Student: The site on this Streptomyces ACT domain-containing protein combines a partly hydrophobic helix with a strand offering backbone hydrogen bonds. How can a nanobody cover the greasy parts while satisfying the polar ones?

The target sequence is: MREATSDEQLHRTLTVTLHHNHGTLCRITAVLNSVGVVALTYATTPGGHATAEILVPGANAARAQAKLRRMVDVTDVT

The starting nanobody is: DVQLVESGGGLVHPGGSLRLSCAASGRTSSIVVMGWFRQAPGKDREFVAAINWDDGSTYYADSVQGRFTISRDNDKNSVYLQMNSLKPEDTAVYYCAAFIPRPSNNSLTIKLYWGRGTQVTVSS

Modelled complex:
Amino acid sequence: MREATSDEQLHRTLTVTLHHNHGTLCRITAVLNSVGVVALTYATTPGGHATAEILVPGANAARAQAKLRRMVDVTDVT
Amino acid sequence: DVQLVESGGGLVHPGGSLRLSCAASGRTSSIVVMGWFRQAPGKDREFVAAINWDDGSTYYADSVQGRFTISRDNDKNSVYLQMNSLKPEDTAVYYCAAFIPRPSNNSLTIKLYWGRGTQVTVSS
Repeated sequence: MREATSDEQLHRTLTVTLHHNHGTLCRITAVLNSVGVVALTYATTPGGHATAEILVPGANAARAQAKLRRMVDVTDVT
Repeated sequence: DVQLVESGGGLVHPGGSLRLSCAASGRTSSIVVMGWFRQAPGKDREFVAAINWDDGSTYYADSVQGRFTISRDNDKNSVYLQMNSLKPEDTAVYYCAAFIPRPSNNSLTIKLYWGRGTQVTVSS
């Protein structure tokens, strides 16, 4: 187990599954206001879907997850 | 391989204005989004504004809506933040952010890059 436990004490990676459309990346960025985004990757997949991996402080993870789950384009956040 | 350089920060009185600039250099073909975040002492980095590179649509945090304007210059790979009606609450280090595809794979993987920041201080 390389990093999961230590990172979750300080930072957590949220994995977001979503439907990709025009402006989705900007909307993700705006939704994550005040959650302390450290890093983000966004990868499109066939069929109009995408996955974002978002690194936030662990203390903010629950709030960030809740904000992301409210987005109409988001199908899952783990 | 990507560098973001911010400029235009400084000290202003409340009600004043500043214009921030950020230039992206290095492997910057196909910028997807550029924008601004800020971090005040003791706080988490927070979103300020972003612009979608393909159609110019803009997004703002509620706290700056109507006072700040983001704009771009596609030819210079640059983004600007015009900040008007500045308040002490706007005091922070302002960071340029850019979403740029990674050039070495066949998938569309887009990574967030950060600049080094420029200080904005709004004080009497």

Tutor: Every structure and binding change here is a computational prediction, not an observation. Numbering runs sequentially along each chain, without an antibody scheme. Mutations are always in the binder, and the parent is the best design so far.

Student: D54 in CDR2 rests against target H22. In CDR3, K111 grazes target L40 and T41, while L112 contacts target A39 and L40, pairing backbones with L40. Does D54H with K111R and L112I improve complementarity?

Tutor: No, predicted binding is far worse, with no reliable pose. Isoleucine branches nearer the backbone than leucine and may fit poorly, but any of the three could be responsible.

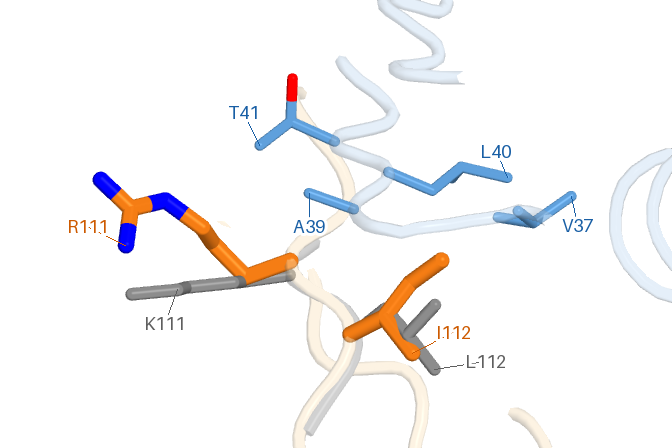
L112I and K111R, laid onto the parent's pose near target V37, A39, L40 and T41, with old side chains gray, new ones orange and target residues blue. Here and below, any dashes link polar atoms that lie close in one sampled model; the description keeps to bonds found in a majority of the models.

Student: I51 and N52 brush target C26, N52 also grazes target H22 and G23, and L108 pairs backbones with target T44. How would you classify I51V with N52P and L108P?

Tutor: Affinity-reducing in the model, which finds no convincing pose. Proline restricts the backbone and lacks an amide hydrogen, so either proline might disturb its loop.

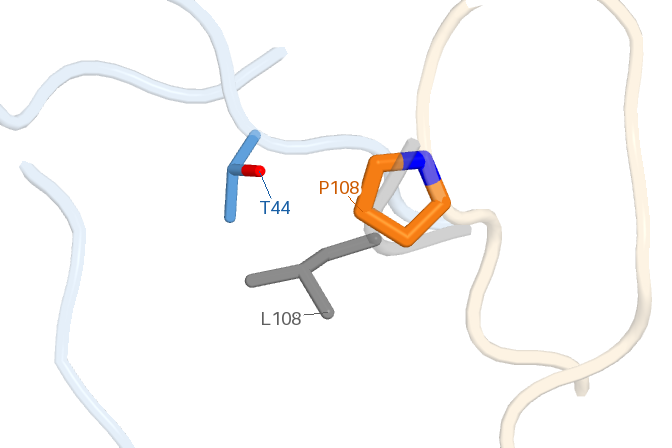
L108P beside target T44.

Student: I110 in CDR3 lies against target L25 and Y42 and pairs backbones with Y42. If I110Y joins D54S, at the target H22 contact, does binding suffer?

Tutor: Yes, it is predicted to. Y110 keeps those contacts, but S54 only skims target H22, and framework F37 and E46 lose target T29 and S34. Despite some gains elsewhere, the binder may sit less well.

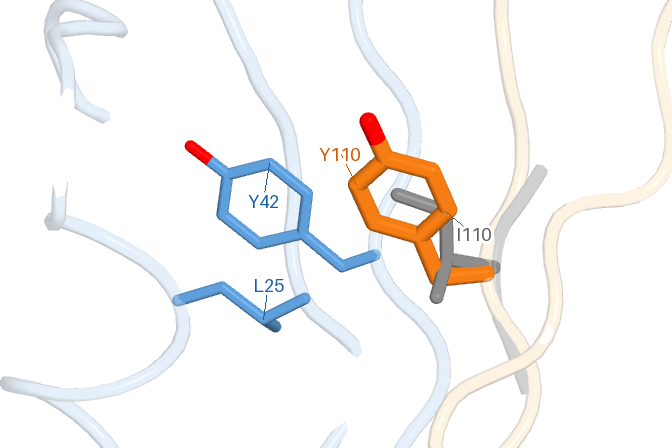
I110Y with target L25 and Y42.

Student: D55 hydrogen-bonds to target H22, F99 covers target L25 and L40, and L108 bonds to target T44. How do D55T, F99H and L108F change engagement?

Tutor: They greatly weaken predicted engagement, leaving the pose uncertain. Polar histidine may cover two leucines poorly, though its effect isn't isolated.

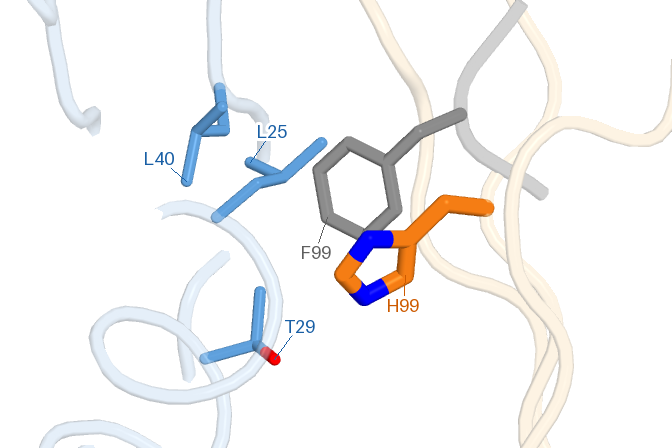
F99H near target L25, T29 and L40.

Student: A50 grazes target C26, and K111 and L112 lie by target L40. True or false: A50M with K111I and L112I changes binding very little.

Tutor: False; predicted binding deteriorates sharply, without a dependable pose. L112I recurs, which raises suspicion, but methionine could also crowd the space alanine occupies.

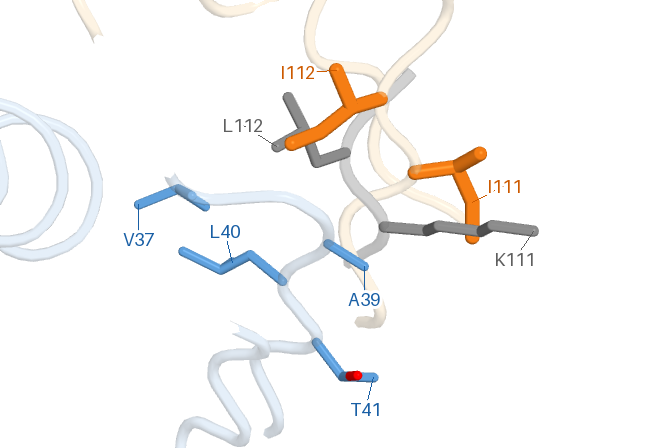
L112I and K111I near target V37, A39, L40 and T41.

Student: L108 contributes that backbone bond to target T44. Does L108N alone improve complementarity?

Tutor: Yes, predicted binding improves, and this becomes the parent. N108 only brushes target Y42, A43 and T44, and the backbone bond is gone, so contacts don't explain the gain. Perhaps a polar side chain suits this peripheral spot or the loop's shape.

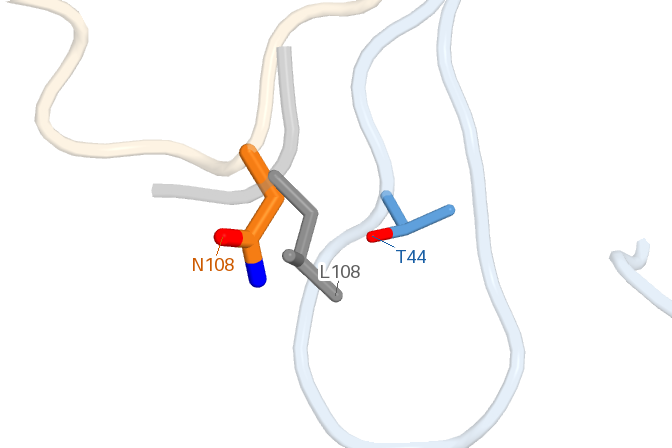
L108N beside target T44.

Student: S107 has no steady contact, while L112 meets target L40 through both backbone and side chain. How would you classify S107R with L112T?

Tutor: Strongly affinity-reducing by prediction, with no trustworthy pose. Threonine is shorter and more polar than leucine and may leave target L40 poorly covered, although the arginine could contribute.

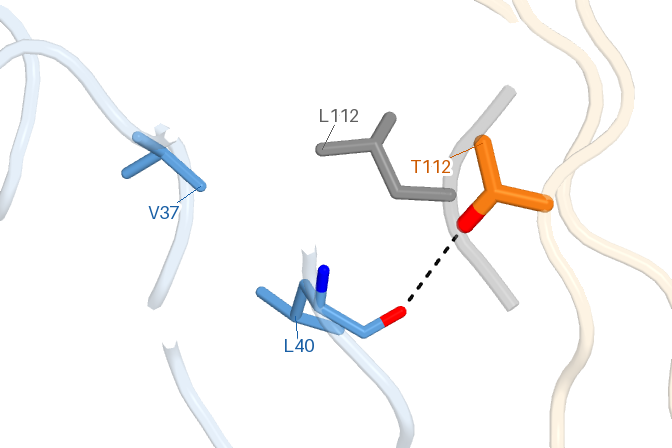
L112T near target V37 and L40.

Student: A50 skims target C26, Y59 rests on target C26 and R27, and I110 on target L25 and Y42. Does binding suffer with A50Q, Y59D and I110Y?

Tutor: Yes, badly, in a prediction that settles on no clear pose. Aspartate might seem a partner for target R27, but it gives up the ring's broad surface, and the other mutations cloud the cause.

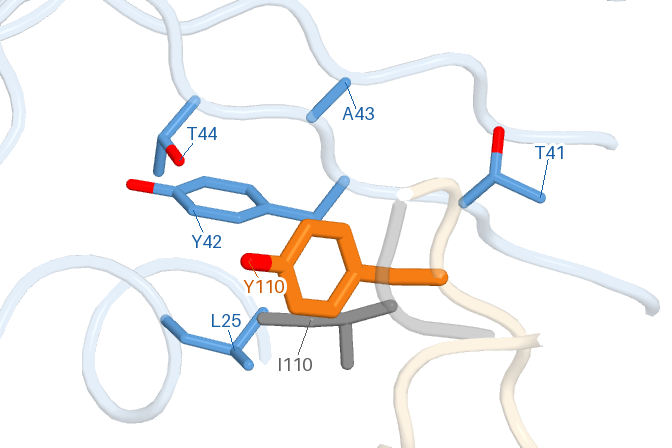
I110Y, laid onto the parent's pose near target L25 and T41 through T44.

Student: In this parent N52 touches target C26, and S107 still has no steady partner. How do N52I and S107N change engagement?

Tutor: Predicted engagement weakens greatly. I52 reaches target H22 as well as C26, N107 stays free, and framework contacts shift a little. Added contact doesn't explain a loss; possibly this spot prefers a polar group.

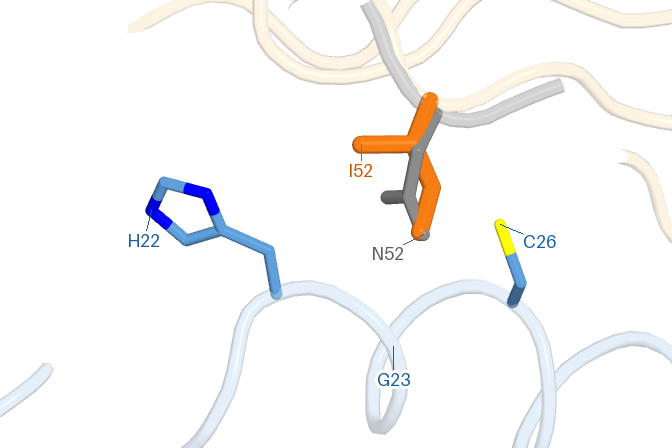
N52I near target H22, G23 and C26.

Student: V33 in CDR1 meets target L25 and C26, and F99 meets target L25, T29 and L40. True or false: V33I with F99I changes binding very little.

Tutor: False; computed binding falls steeply and the pose is unresolved. Both remain hydrophobic, so shape probably matters: position 33 gains bulk while 99 loses its flat ring.

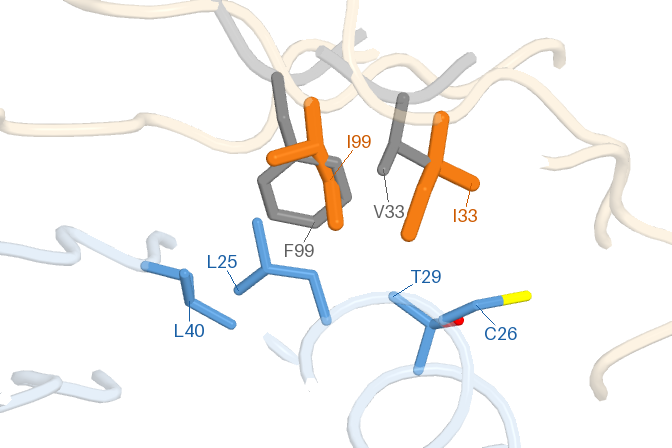
F99I and V33I near target L25, C26, T29 and L40.

Student: F99 spans those three target residues, and T109 grazes target T41, Y42 and A43. Does F99Y with T109I improve complementarity?

Tutor: Yes, modelled binding improves, and both carry forward. Y99 keeps the ring's contacts and adds a hydrogen bond to target T29, plausibly through its hydroxyl. I109 grazes the same residues as before, but strand-favoring isoleucine may share the credit.

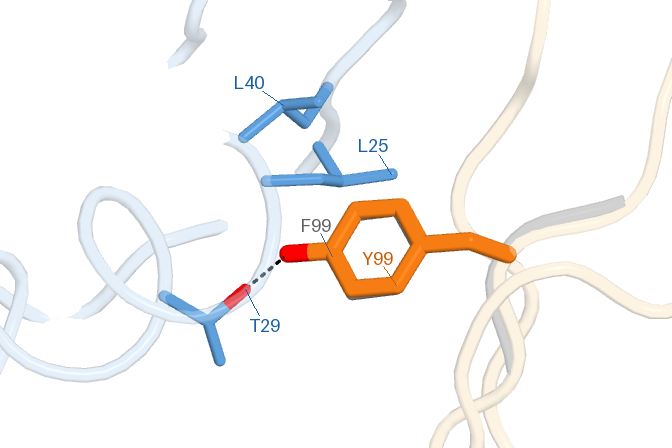
F99Y with target L25, T29 and L40.

Student: Y99 now bonds to target T29, while N108 and I109 lightly touch the strand around target Y42. How would you classify Y99R with N108R and I109P?

Tutor: Severely affinity-reducing in the model, with no credible pose. Arginine would put charge against the target's leucines, and proline could disrupt the neighboring strand pairing; either might suffice.

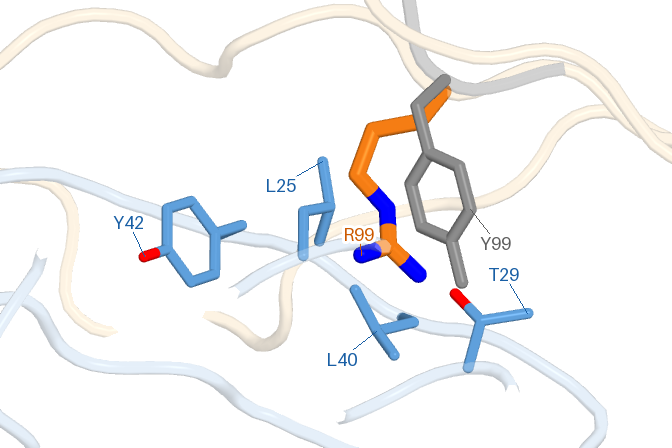
Y99R, laid onto the parent's pose near target L25, T29, L40 and Y42.

Student: Y59 contacts target C26 and R27, Y99 target L25, T29 and L40, and L112 target L40. Does binding suffer with Y59L, Y99F and L112Q?

Tutor: Yes, predicted binding suffers heavily, and no firm pose emerges. Phenylalanine at 99 supports a pose in earlier parents, so I suspect the polar glutamine or the lost ring at 59 more.

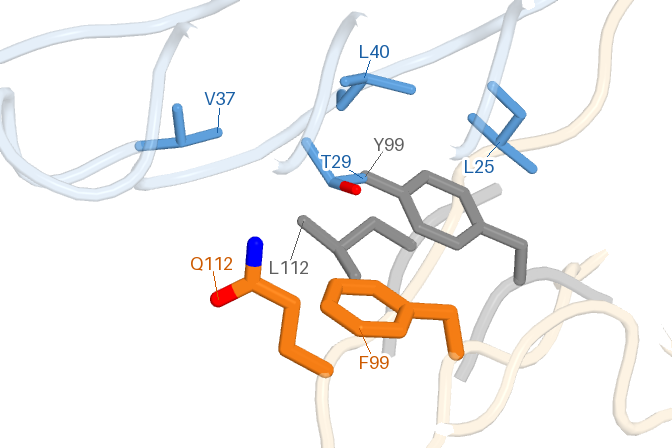
Y99F and L112Q near target L25, T29, V37 and L40.

Student: Here N52 skims target H22, G23 and C26, N106 has no steady contact, and K111 leans on target T41. How do N52E, N106D and K111V change engagement?

Tutor: They strengthen predicted engagement, making a new parent. E52 settles against target H22 and C26 and hydrogen-bonds to the target G23 backbone. D106 stays free, V111 only grazes the strand, and V33 and Y59 lose target L25 and R27. Glutamate's reach is an attractive explanation, though valine's strand preference or the added negative charge could help.

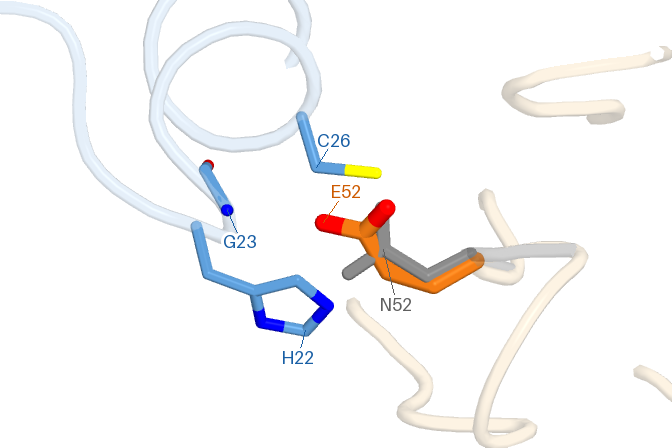
N52E with target H22, G23 and C26.

Student: Y99 and I110 both cover target L25, besides meeting target T29, L40 and Y42 between them. True or false: Y99N with I110T changes binding very little.

Tutor: False; predicted binding deteriorates greatly. N99 retains only target L25, and T110 only its backbone bond to target Y42. Small gains elsewhere apparently cannot replace the lost hydrophobic cover.

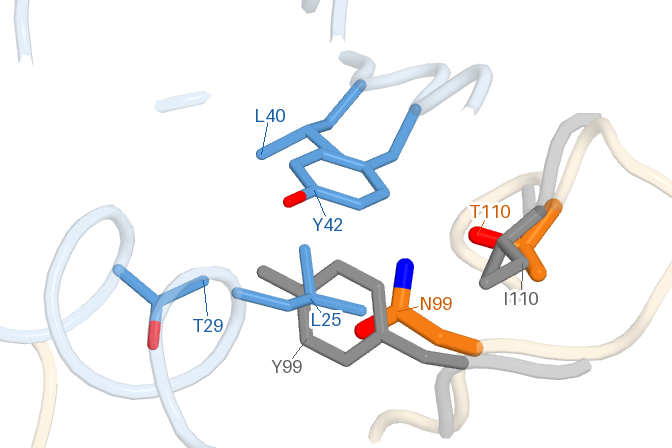
I110T and Y99N near target L25, T29, L40 and Y42.

Student: L112 still touches and pairs backbones with target L40. Does L112F alone improve complementarity?

Tutor: No, computed binding is far worse. F112 keeps both interactions, so the contacts don't explain it. With nothing else changed, I infer that the position needs leucine's shape as well as its hydrophobicity.

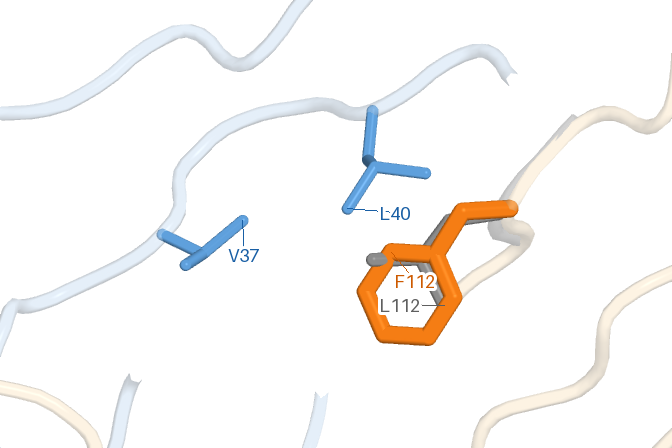
L112F near target V37 and L40.

Student: R102 brushes target T41, and I109 brushes target Y42 and A43. How would you classify R102Y with I109W?

Tutor: Affinity-reducing, the model says. W109 lies against target A43, while Y102 has no steady contact. Extra aromatic bulk seems to buy little at this margin.

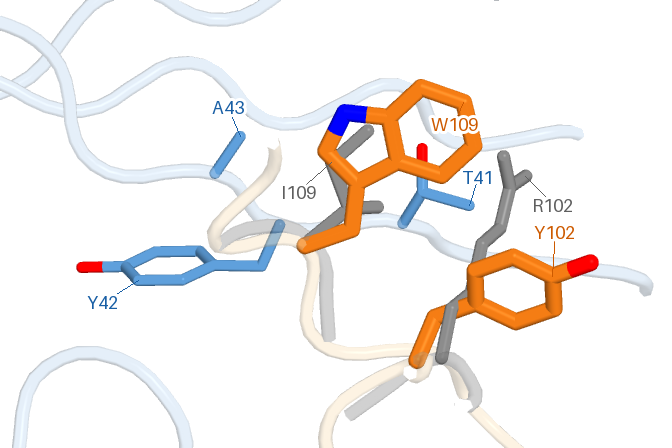
I109W and R102Y near target T41, Y42 and A43.

Student: E52 bonds to target G23, D54 now bonds to target H22, and I110 covers target L25 and Y42. Does binding suffer with E52D, D54S and I110Y?

Tutor: Yes, it is expected to. D52 keeps only target C26, suggesting that aspartate is too short. S54 loses its hydrogen bond, and Y110 loses target L25, though V33 regains it. D54S and I110Y also lower the earlier prediction together, so position 52 may not be the whole cause.

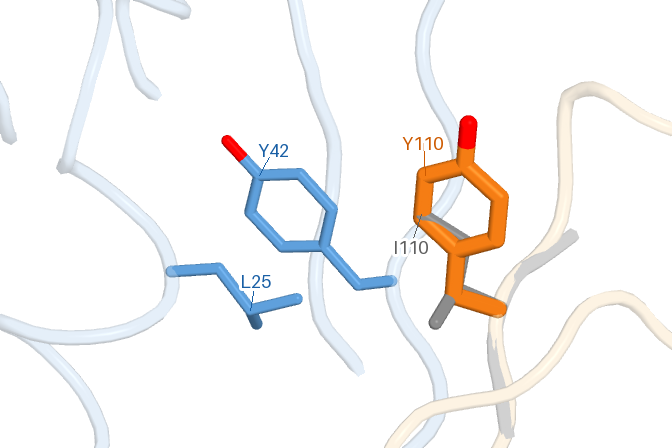
I110Y near target L25 and Y42.

Student: I109 and V111 skim the target strand from L40 to A43, and L112 holds target L40. How do I109L, V111Y and L112M change engagement?

Tutor: They weaken predicted engagement greatly. L109 and Y111 make fuller contact with target A43 and T41, and M112 keeps leucine's interactions. The contacts offer no explanation, though every mutant replacing L112 fares far worse.

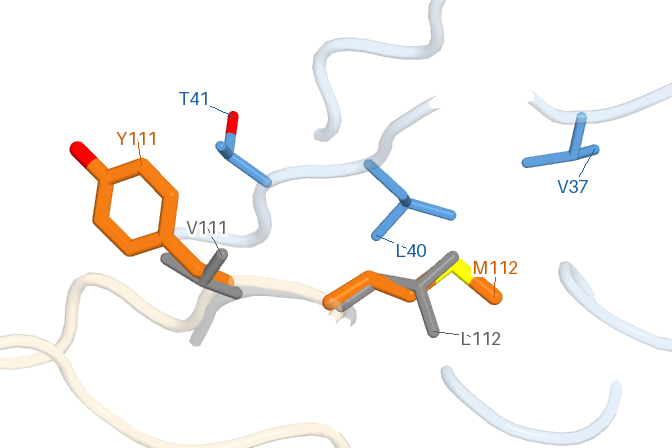
L112M and V111Y near target V37, L40 and T41.

Student: Which design comes out best overall?

Tutor: The one carrying N52E, F99Y, N106D, L108N, T109I and K111V. Its predicted binding is far better than the start's, and its modelled interface is confident.

Its sequence is: DVQLVESGGGLVHPGGSLRLSCAASGRTSSIVVMGWFRQAPGKDREFVAAIEWDDGSTYYADSVQGRFTISRDNDKNSVYLQMNSLKPEDTAVYYCAAYIPRPSNDSNIIVLYWGRGTQVTVSS

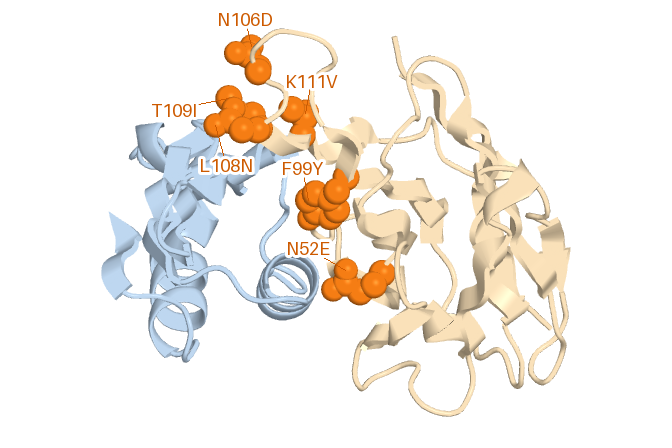
The final complex, with the target pale blue, the binder pale orange and side chains that differ from the start as orange spheres.

Student: What does this target want from a binder?

Tutor: The predictions favor a CDR3 that pairs backbones with target L40 and Y42, using leucine at 112 and isoleucine at 110 to cover nearby hydrophobic surface. Tyrosine at 99 spans target L25 and L40 while bonding to T29. In CDR2, they favor glutamate at 52 reaching target G23, aspartate at 54 bonding to target H22, and tyrosine at 59 against target C26. Peripheral 108 does better as asparagine than leucine.

The framework also carries the interface, though no mutant tests it: F37 and F47 cover the helix around target T29, while D44, R45, E46 and W114 supply hydrogen bonds.

The predictions argue against replacing L112, even conservatively. More tentatively, since those mutations come in groups, they disfavor small polar residues at 99 and 110, prolines in the contacting loops, and bulk added merely to touch more of the target.